A minibinder against a Kutzneria DUF1508 protein

The target, a DUF1508 domain-containing protein from Kutzneria (possibly one domain of it): MATPRFQLFASDSAVSWRFMSANNRDLGHAAFAFPDVDSCTAAIRLLCDHIASAVSTTVRAGPRHWAWRLRVGGVDRAVSSRYYERRVEAHNSCRSFQELVRAAGRPELCQMLRWR

The starting binder, a helical design of 71 residues: QEIELSEAEVDALAERLNAIIQAVAERGGGELRKSDMSPEERRAFEEGVEKARRSAEFRALHPQKFDRLLQ

Structure prediction before any mutation:
Amino acid sequence: MATPRFQLFASDSAVSWRFMSANNRDLGHAAFAFPDVDSCTAAIRLLCDHIASAVSTTVRAGPRHWAWRLRVGGVDRAVSSRYYERRVEAHNSCRSFQELVRAAGRPELCQMLRWR
Amino acid sequence: QEIELSEAEVDALAERLNAIIQAVAERGGGELRKSDMSPEERRAFEEGVEKARRSAEFRALHPQKFDRLLQ
């Protein structure tokens, strides 16, 4: 069992983050990528600071699936990492994401995942 | 050949793949090297990736993320 946590990952010249549950479910990831580690880390901290007041929306992801989005300051900051067959599942996943991020608090260090 | 997975089986497969990635990353200090996989981990990871690729249910529920982690 791991601790709920943010992980950074890089692809080409961009950096993004994902948030993992204790049982290694990828719950959510950044709505867009960042040019470097510092800007990605700042985005994580902004999300953590405003997680309780973030505005959640469930949206269709194709004809039979649902996703969630979290908006801070009128901008989508996090999105679900998987799609859900039922809207209520997407909603519940978003609530779980928010609670786990709130409980985890601001990360001191984020591990960077990089294939070599 | 396509294989069928329930939603619970899709979730379990994703969790198992991520657990292997986590273990390898911890051994490599955050770097993901295929050479850091044990033979058992490598077989399990390759089998799981193939199962995920052959499952329409897995592809429908996980549209992008494993592409970046499977490189």
């Amino acid at each position: 069992m791991a601790t709920p946590r943010f992980q950074l990952f890089a692809s080409d010249s961009a950096v993004s983050w994902r948030f993992m549950s204790a049982n290694n479910r990828d719950l959510g990831h950044a709505a867009f990528a960042f040019p470097d580690v510092d800007s990605c880390t700042a985005a994580i901290r902004l999300l953590c600071d405003h997680i309780a007041s973030a505005v959640s929306t469930t949206v269709r992801a194709g004809p039979r699936h649902w996703a969630w989005r979290l908006r801070v300051g009128g901008v989508d900051r996090a999105v679900s990492s998987r799609y859900y067959e039922r809207r209520v599942e997407a909603h519940n996943s978003c609530r779980s994401f928010q609670e786990l991020v709130r409980a985890a608090g601001r990360p001191e260090l984020c591990q960077m995942l990089r294939w070599r | 050949q396509e294989i069928e997975l329930s939603e619970a089986e899709v979730d379990a497969l994703a969790e198992r793949l991520n657990a292997i990635i986590q273990a390898v990353a911890e051994r490599g200090g955050g770097e993901l090297r295929k050479s850091d996989m044990s033979p058992e981990e490598r077989r399990a990871f390759e089998e799981g990736v193939e199962k995920a690729r052959r499952s329409a249910e897995f592809r429908a529920l996980h549209p992008q993320k494993f592409d970046r982690l499977l490189q």

The site spanned the target's strands, including F9 and R18, and its loops, including R82 to E85 and the tail around W115. The structures and binding outcomes here all came from prediction, and nothing was measured. Each trial was compared with the working design, initially the starting binder.

1. The substitutions were D to I at position 11 and G to Y at position 29. Binder D11, in helix 1, formed a salt bridge with target R82, while G29, in a loop, had no lasting contact. Predicted binding was much weaker. I11 only grazed R82 and Y29 found no partner, so removing a polar group beside the arginine may have been costly.

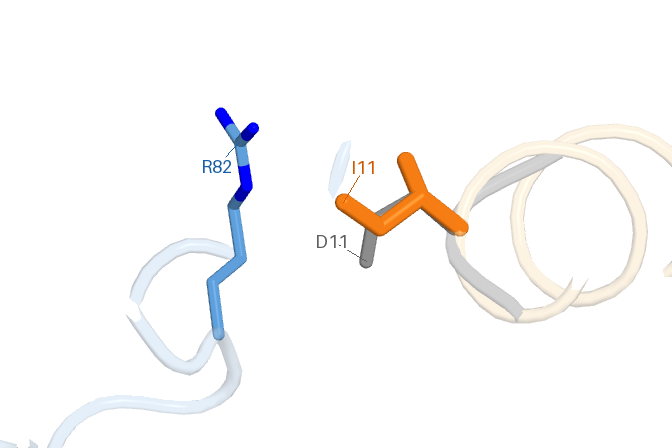
D to I at position 11 near target R82, with the old binder overlaid on the new pose (old side chain gray, new orange, target residues blue). These views use one predicted model apiece and draw its polar contacts as dashes; the text follows the consensus of the predictions, so the two can differ.

2. Next came D to G at position 11, replacing the partner of target R82, and G to P at position 30, which skimmed target Q111 to R114. Computed binding went down sharply. The binder could not be placed reliably, leaving no contacts to interpret, though glycine tends to loosen helices and proline restricts loops.

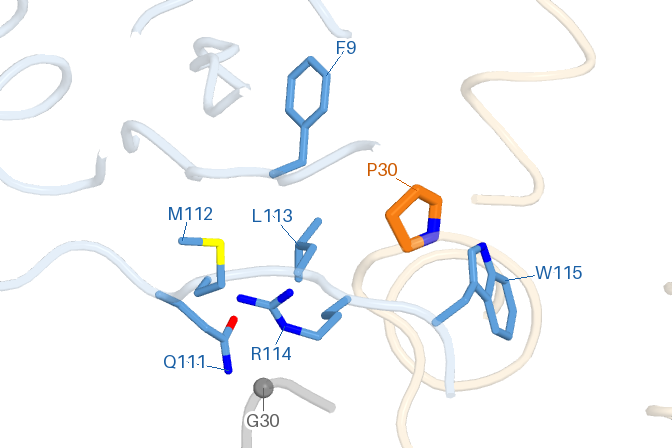
G to P at position 30 near target Q111 to W115, with the variant overlaid on the earlier pose.

3. This trial paired L to W at position 32 with Q to N at position 71. Binder L32 lay against target R114 and W115, making backbone hydrogen bonds with R114 and R116; Q71 brushed W115. Predicted affinity fell steeply. W32 still touched W115 but lost the backbone bonds, and N71 had no regular partner. The bulky indole may have pushed the chains out of register.

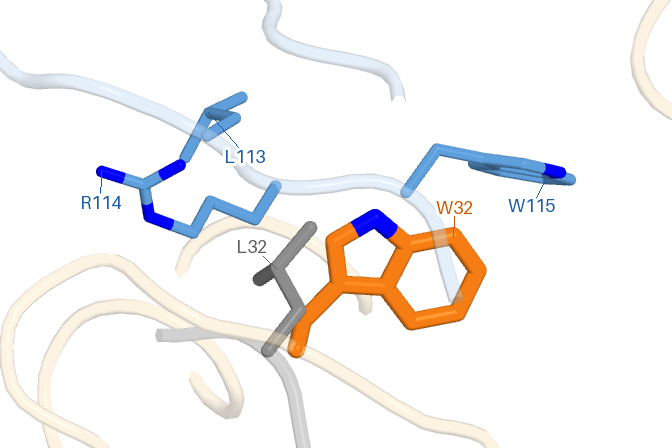
L to W at position 32, with target L113, R114 and W115.

4. The substitutions were N to I at position 18 and K to R at position 34. Binder N18, in helix 1, hydrogen-bonded to target R18 and the N24 backbone, while loop residue K34 rested on target W115. The variant was predicted to bind far more weakly. Its placement was uncertain, so one can only suspect that the lost hydrogen bonds mattered.

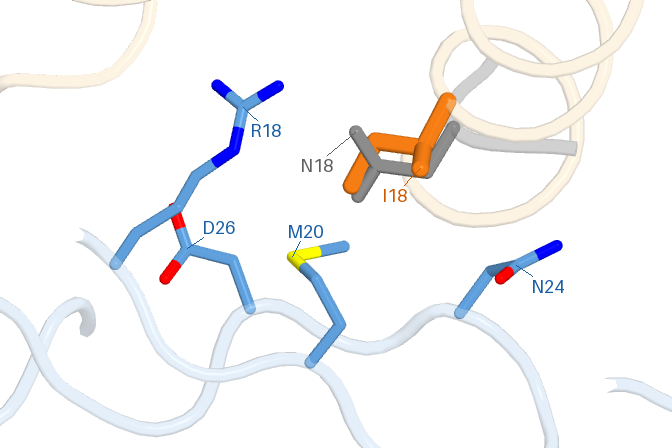
N to I at position 18, with target R18, M20, N24 and D26.

5. Helix 4 received Q to F at position 64 and R to H at position 68. Binder Q64 grazed target H29, and R68 leaned on target F9. Predicted binding was stronger, and this became the working design. H68 kept F9 and added packing and a hydrogen bond with target S11, whereas F64 only brushed target S80 and S81. Binder F45 also reached target W115. A compact side chain may suit the strand surface better than arginine, though neither substitution was tested alone.

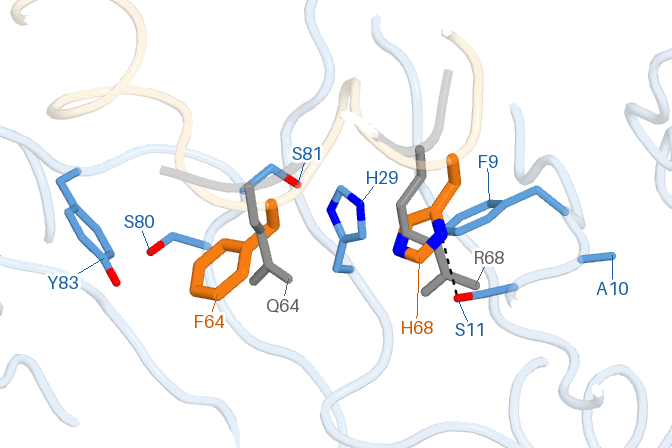
R to H at position 68 and Q to F at position 64, with target F9, S11, S80 and S81.

6. Here the substitutions were Q to W at position 22 and K to R at position 65. Binder Q22, in helix 1, hydrogen-bonded to target R5 and Q7; K65 was marginally in touch with target D26. Computed binding went down. W22 lay against target A2, R5 and Q111 without those bonds, and R65 had no lasting contact. Added bulk apparently did not replace the polar pairing.

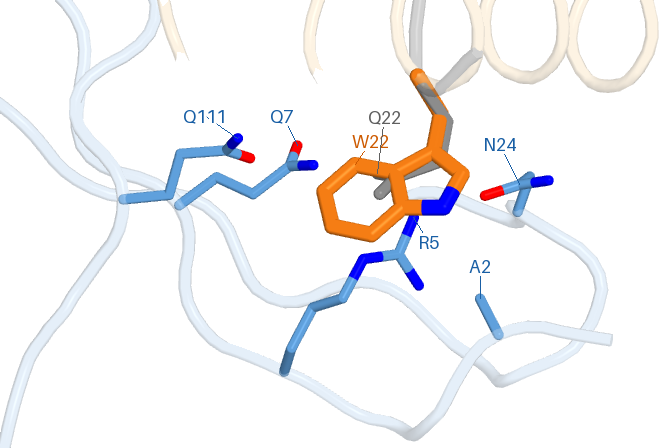
Q to W at position 22, with target A2, R5, Q7 and Q111.

7. Helix 1 took L to F at position 17, which made no regular target contact, and Q to N at position 22, the partner of target R5 and Q7. Predicted affinity fell a long way. N22 bonded to target Q7 and N24 but not R5, and binder H68 and L69 lost some packing. The shorter amide may have fitted poorly, or F17, still away from the target, may have disturbed the fold.

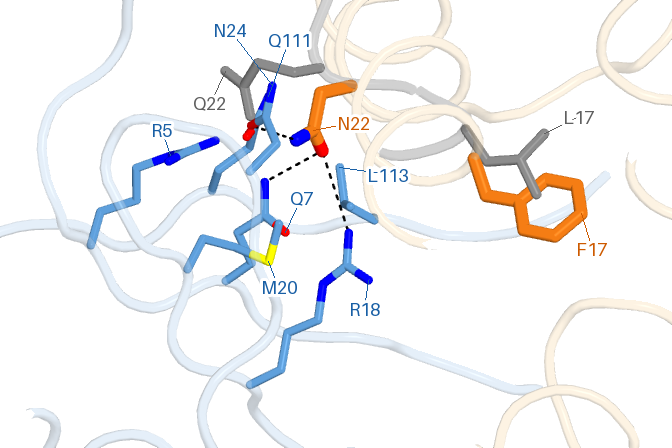
Q to N at position 22 and L to F at position 17, with target R5, Q7 and N24.

8. The pair was R to V at position 33, which rested on target R116, and F to M at position 64, which skimmed target S80 and S81. Predicted binding was weaker. V33 retained R116 and M64 lost a faint contact, differences too small to explain the result.

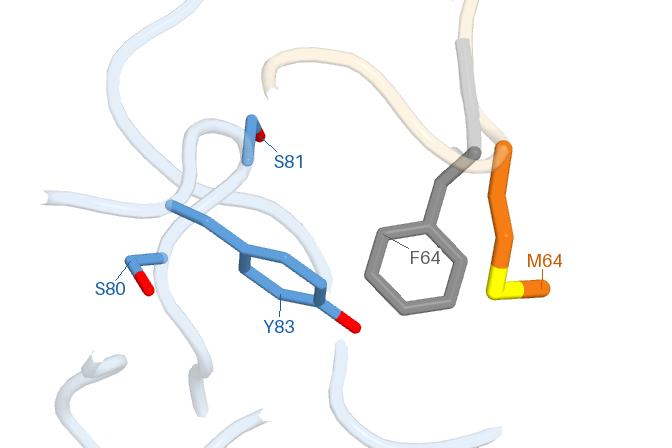
F to M at position 64, with target S80, S81 and Y83.

9. This trial combined D to N at position 11, the partner of target R82, with H to I at position 68, which engaged target F9 and S11. Predicted affinity rose, and both were carried forward. The binder shifted: N11 lay against R82 and hydrogen-bonded to the target Y83 backbone, I68 covered target F9, A10 and A14, and binder E7 settled against target H65, Y83 and Y84. An amide can donate a hydrogen bond where a carboxylate cannot, and isoleucine suits a nonpolar patch, so either could have helped.

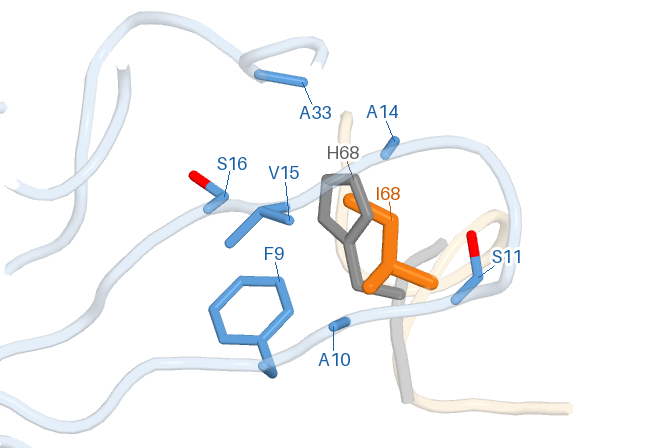
H to I at position 68 near target F9, A10 and A14, with the old binder overlaid on the new pose.

10. Both side chains were then shortened, with N to S at position 11, beside target R82 and Y83, and I to V at position 68, on the target F9 patch. Computed binding went down heavily. S11 in the binder lost the backbone bond and V68 retained only target A10, suggesting that reach mattered at one or both positions.

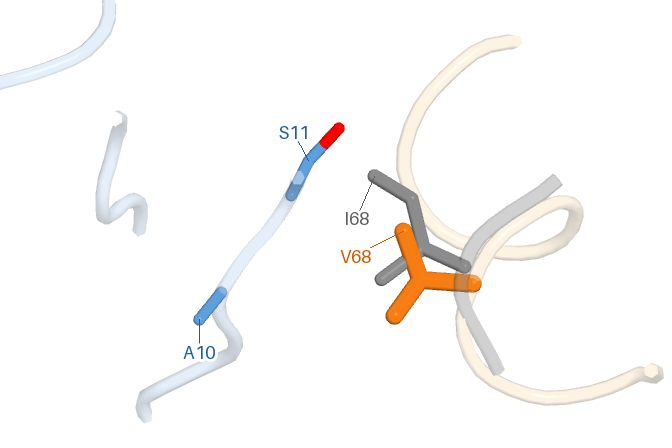
I to V at position 68 near target A10 and S11, with the old binder overlaid on the new pose.

11. The substitutions were L to V at position 69 and Q to W at position 71. Binder L69 touched target F9 and L113 and bonded through its backbone to W115, which Q71 brushed. Predicted binding was essentially unchanged, and the working design stayed. V69 lost L113 but kept the rest, while W71 remained peripheral, which probably explains the tolerance.

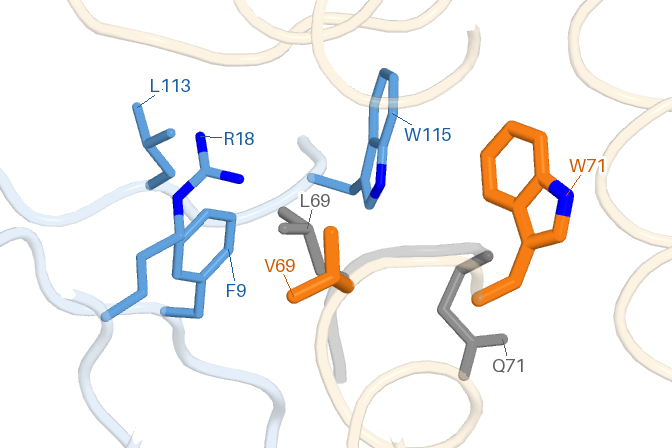
L to V at position 69 and Q to W at position 71, with target F9, L113 and W115.

12. Next were I to L at position 21, in helix 1 against target W115, and E to D at position 57, in helix 3, whose backbone bonded to target Y83. The variant was predicted to bind much more weakly. L21 kept W115, but D57 lost its contact, and binder E7 and N11 lost packing on the target's R82 to Y84 loop. The contacts did not show which substitution was responsible.

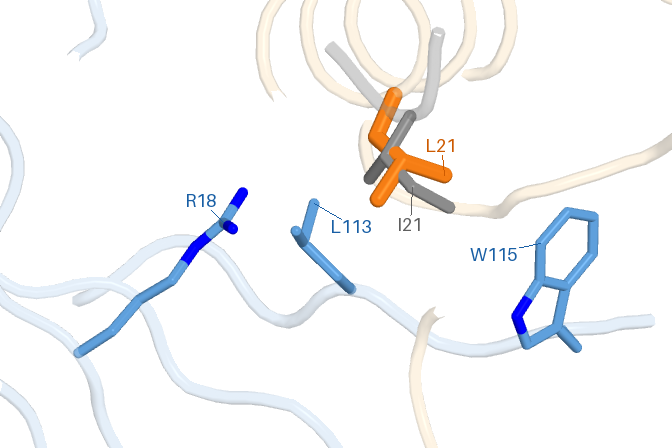
I to L at position 21, with target R18, L113 and W115.

13. E to D at position 57, the partner of target Y83, was now paired with N to D at position 18, which hydrogen-bonded to target R18 and N24. Computed binding went up, giving a new working design. D18 formed a salt bridge with R18, despite nearby target D26. D57 kept the Y83 bond and touched target H65, while binder L5 bonded to H65 and F64 reached target F9. The charge pair plausibly helped, and D57's presence here cast suspicion on L21 in trial 12.

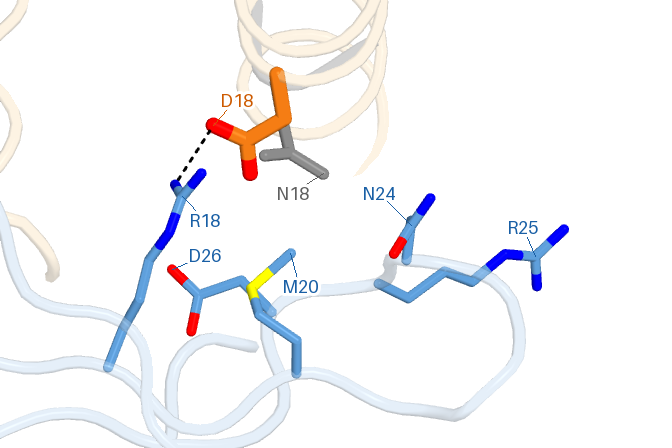
N to D at position 18, with target R18, N24 and D26.

14. Two starting residues returned through N to D at position 11 and D to E at position 57, replacing side chains that lay on target R82 and H65, respectively. Predicted affinity fell sharply. D11 regained its salt bridge, but the binder shifted and both positions lost their bonds to target Y83. Holding that loop seemed to matter more than pairing with R82's charge.

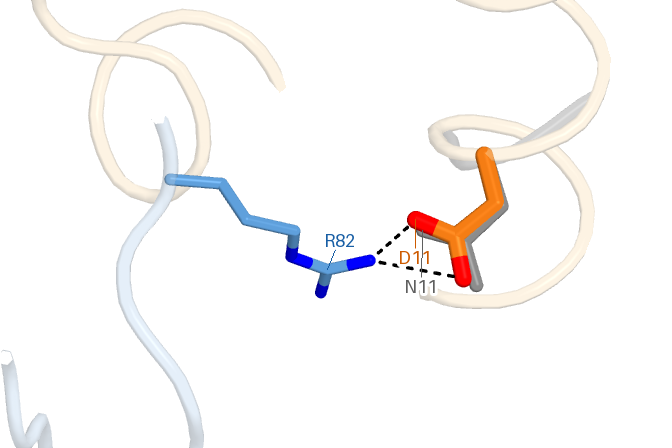
N to D at position 11 near target R82, with the old binder overlaid on the new pose.

15. The substitutions were I to L at position 21, which skimmed target L113 and W115, and L to T at position 32, which lay along target L113 to R116. Predicted binding was far weaker. The pose moved, and T32's backbone paired with target M112 and R114 instead of R114 and R116. L21 touched W115. Either the slipped register or leucine's different branching could have been at fault.

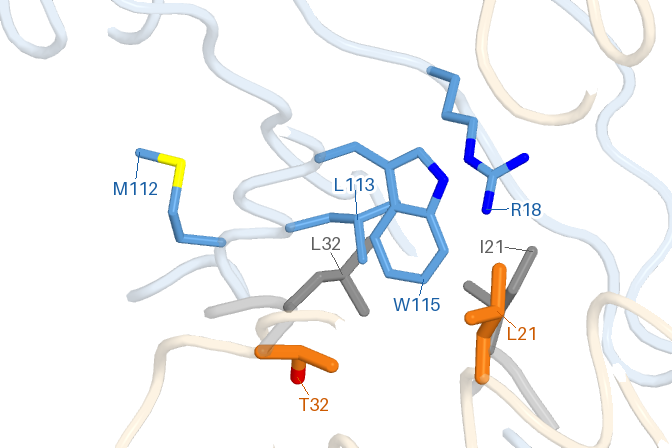
L to T at position 32 and I to L at position 21 near target M112, L113 and W115, with the old binder overlaid on the new pose.

16. This trial joined E to V at position 31, on target R116, with L to Q at position 69, against target F9 and W115. Computed binding went down. Both kept their contacts, although binder F64 left F9 and L32 left target L113. A polar amide may suit the aromatic patch poorly, or the acid beside R116 may have been missed.

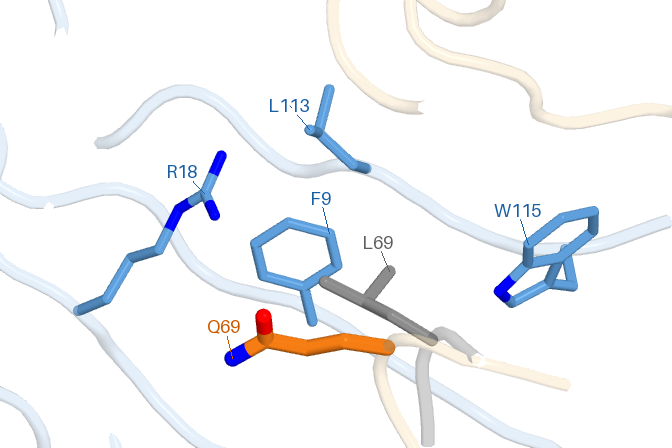
L to Q at position 69, with target F9, L113 and W115.

17. The substitutions were E to R at position 7 and E to D at position 31. Binder E7 lay on target H65, Y83, Y84 and the like-charged E85; E31 rested on target R116. Predicted affinity held about level, and neither was adopted. R7 kept the packing and D31 gained a salt bridge, but binder L5 lost its bond to H65, perhaps offsetting the better charge match.

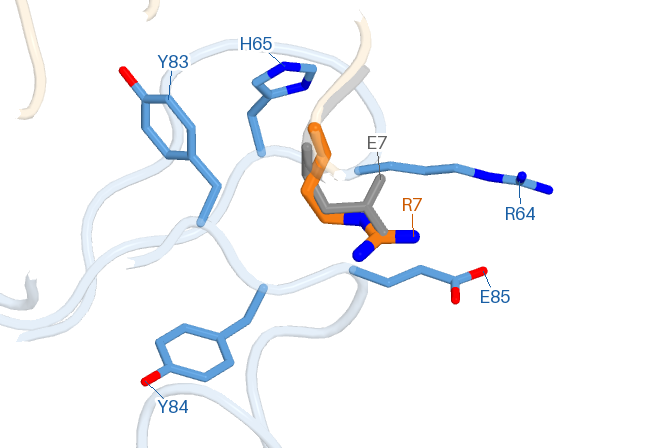
E to R at position 7, with target H65, Y83, Y84 and E85.

18. The pair was D to E at position 18, salt-bridged to target R18, and D to A at position 57, against target H65 and Y83. The variant was predicted to bind far more weakly. E18 kept the salt bridge, but A57 lost contact, the pose shifted, and binder E7 and V10 left Y83. Losing the hold on that loop was a likely cause, though the longer E18 could have contributed.

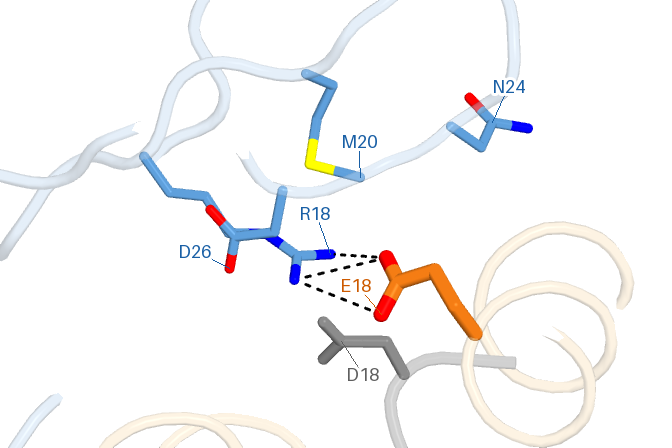
D to E at position 18, with target R18, M20, N24 and D26.

The best design came from trial 13 and carried N11, D18, D57, F64 and I68. Its predicted binding was much stronger than the start's, with a confidently modelled interface.

Final sequence: QEIELSEAEVNALAERLDAIIQAVAERGGGELRKSDMSPEERRAFEEGVEKARRSADFRALHPFKFDILLQ

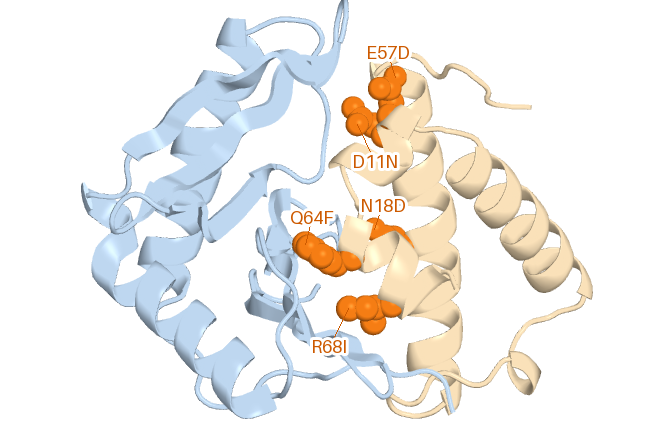
The final complex, with the target pale blue, the binder pale orange and side chains differing from the start as orange spheres.

Because substitutions came in pairs, individual preferences remained inferences. The predictions favored an amide at binder position 11 and aspartate at 57 to hold target Y83 and its neighbors, aspartate at 18 opposite target R18, and glutamine at 22 beside target Q7. They favored nonpolar cover for target F9 from F64, I68 and leucine or valine at 69, with L32 keeping backbone register along target R114 to R116 and isoleucine retained at 21. Positions 7 and 71 appeared tolerant. The changes to avoid were shrinking 11 or 68, replacing L32 with a bulky or polar residue, and anything that drew the binder off the target's Y83 loop, even for a salt bridge.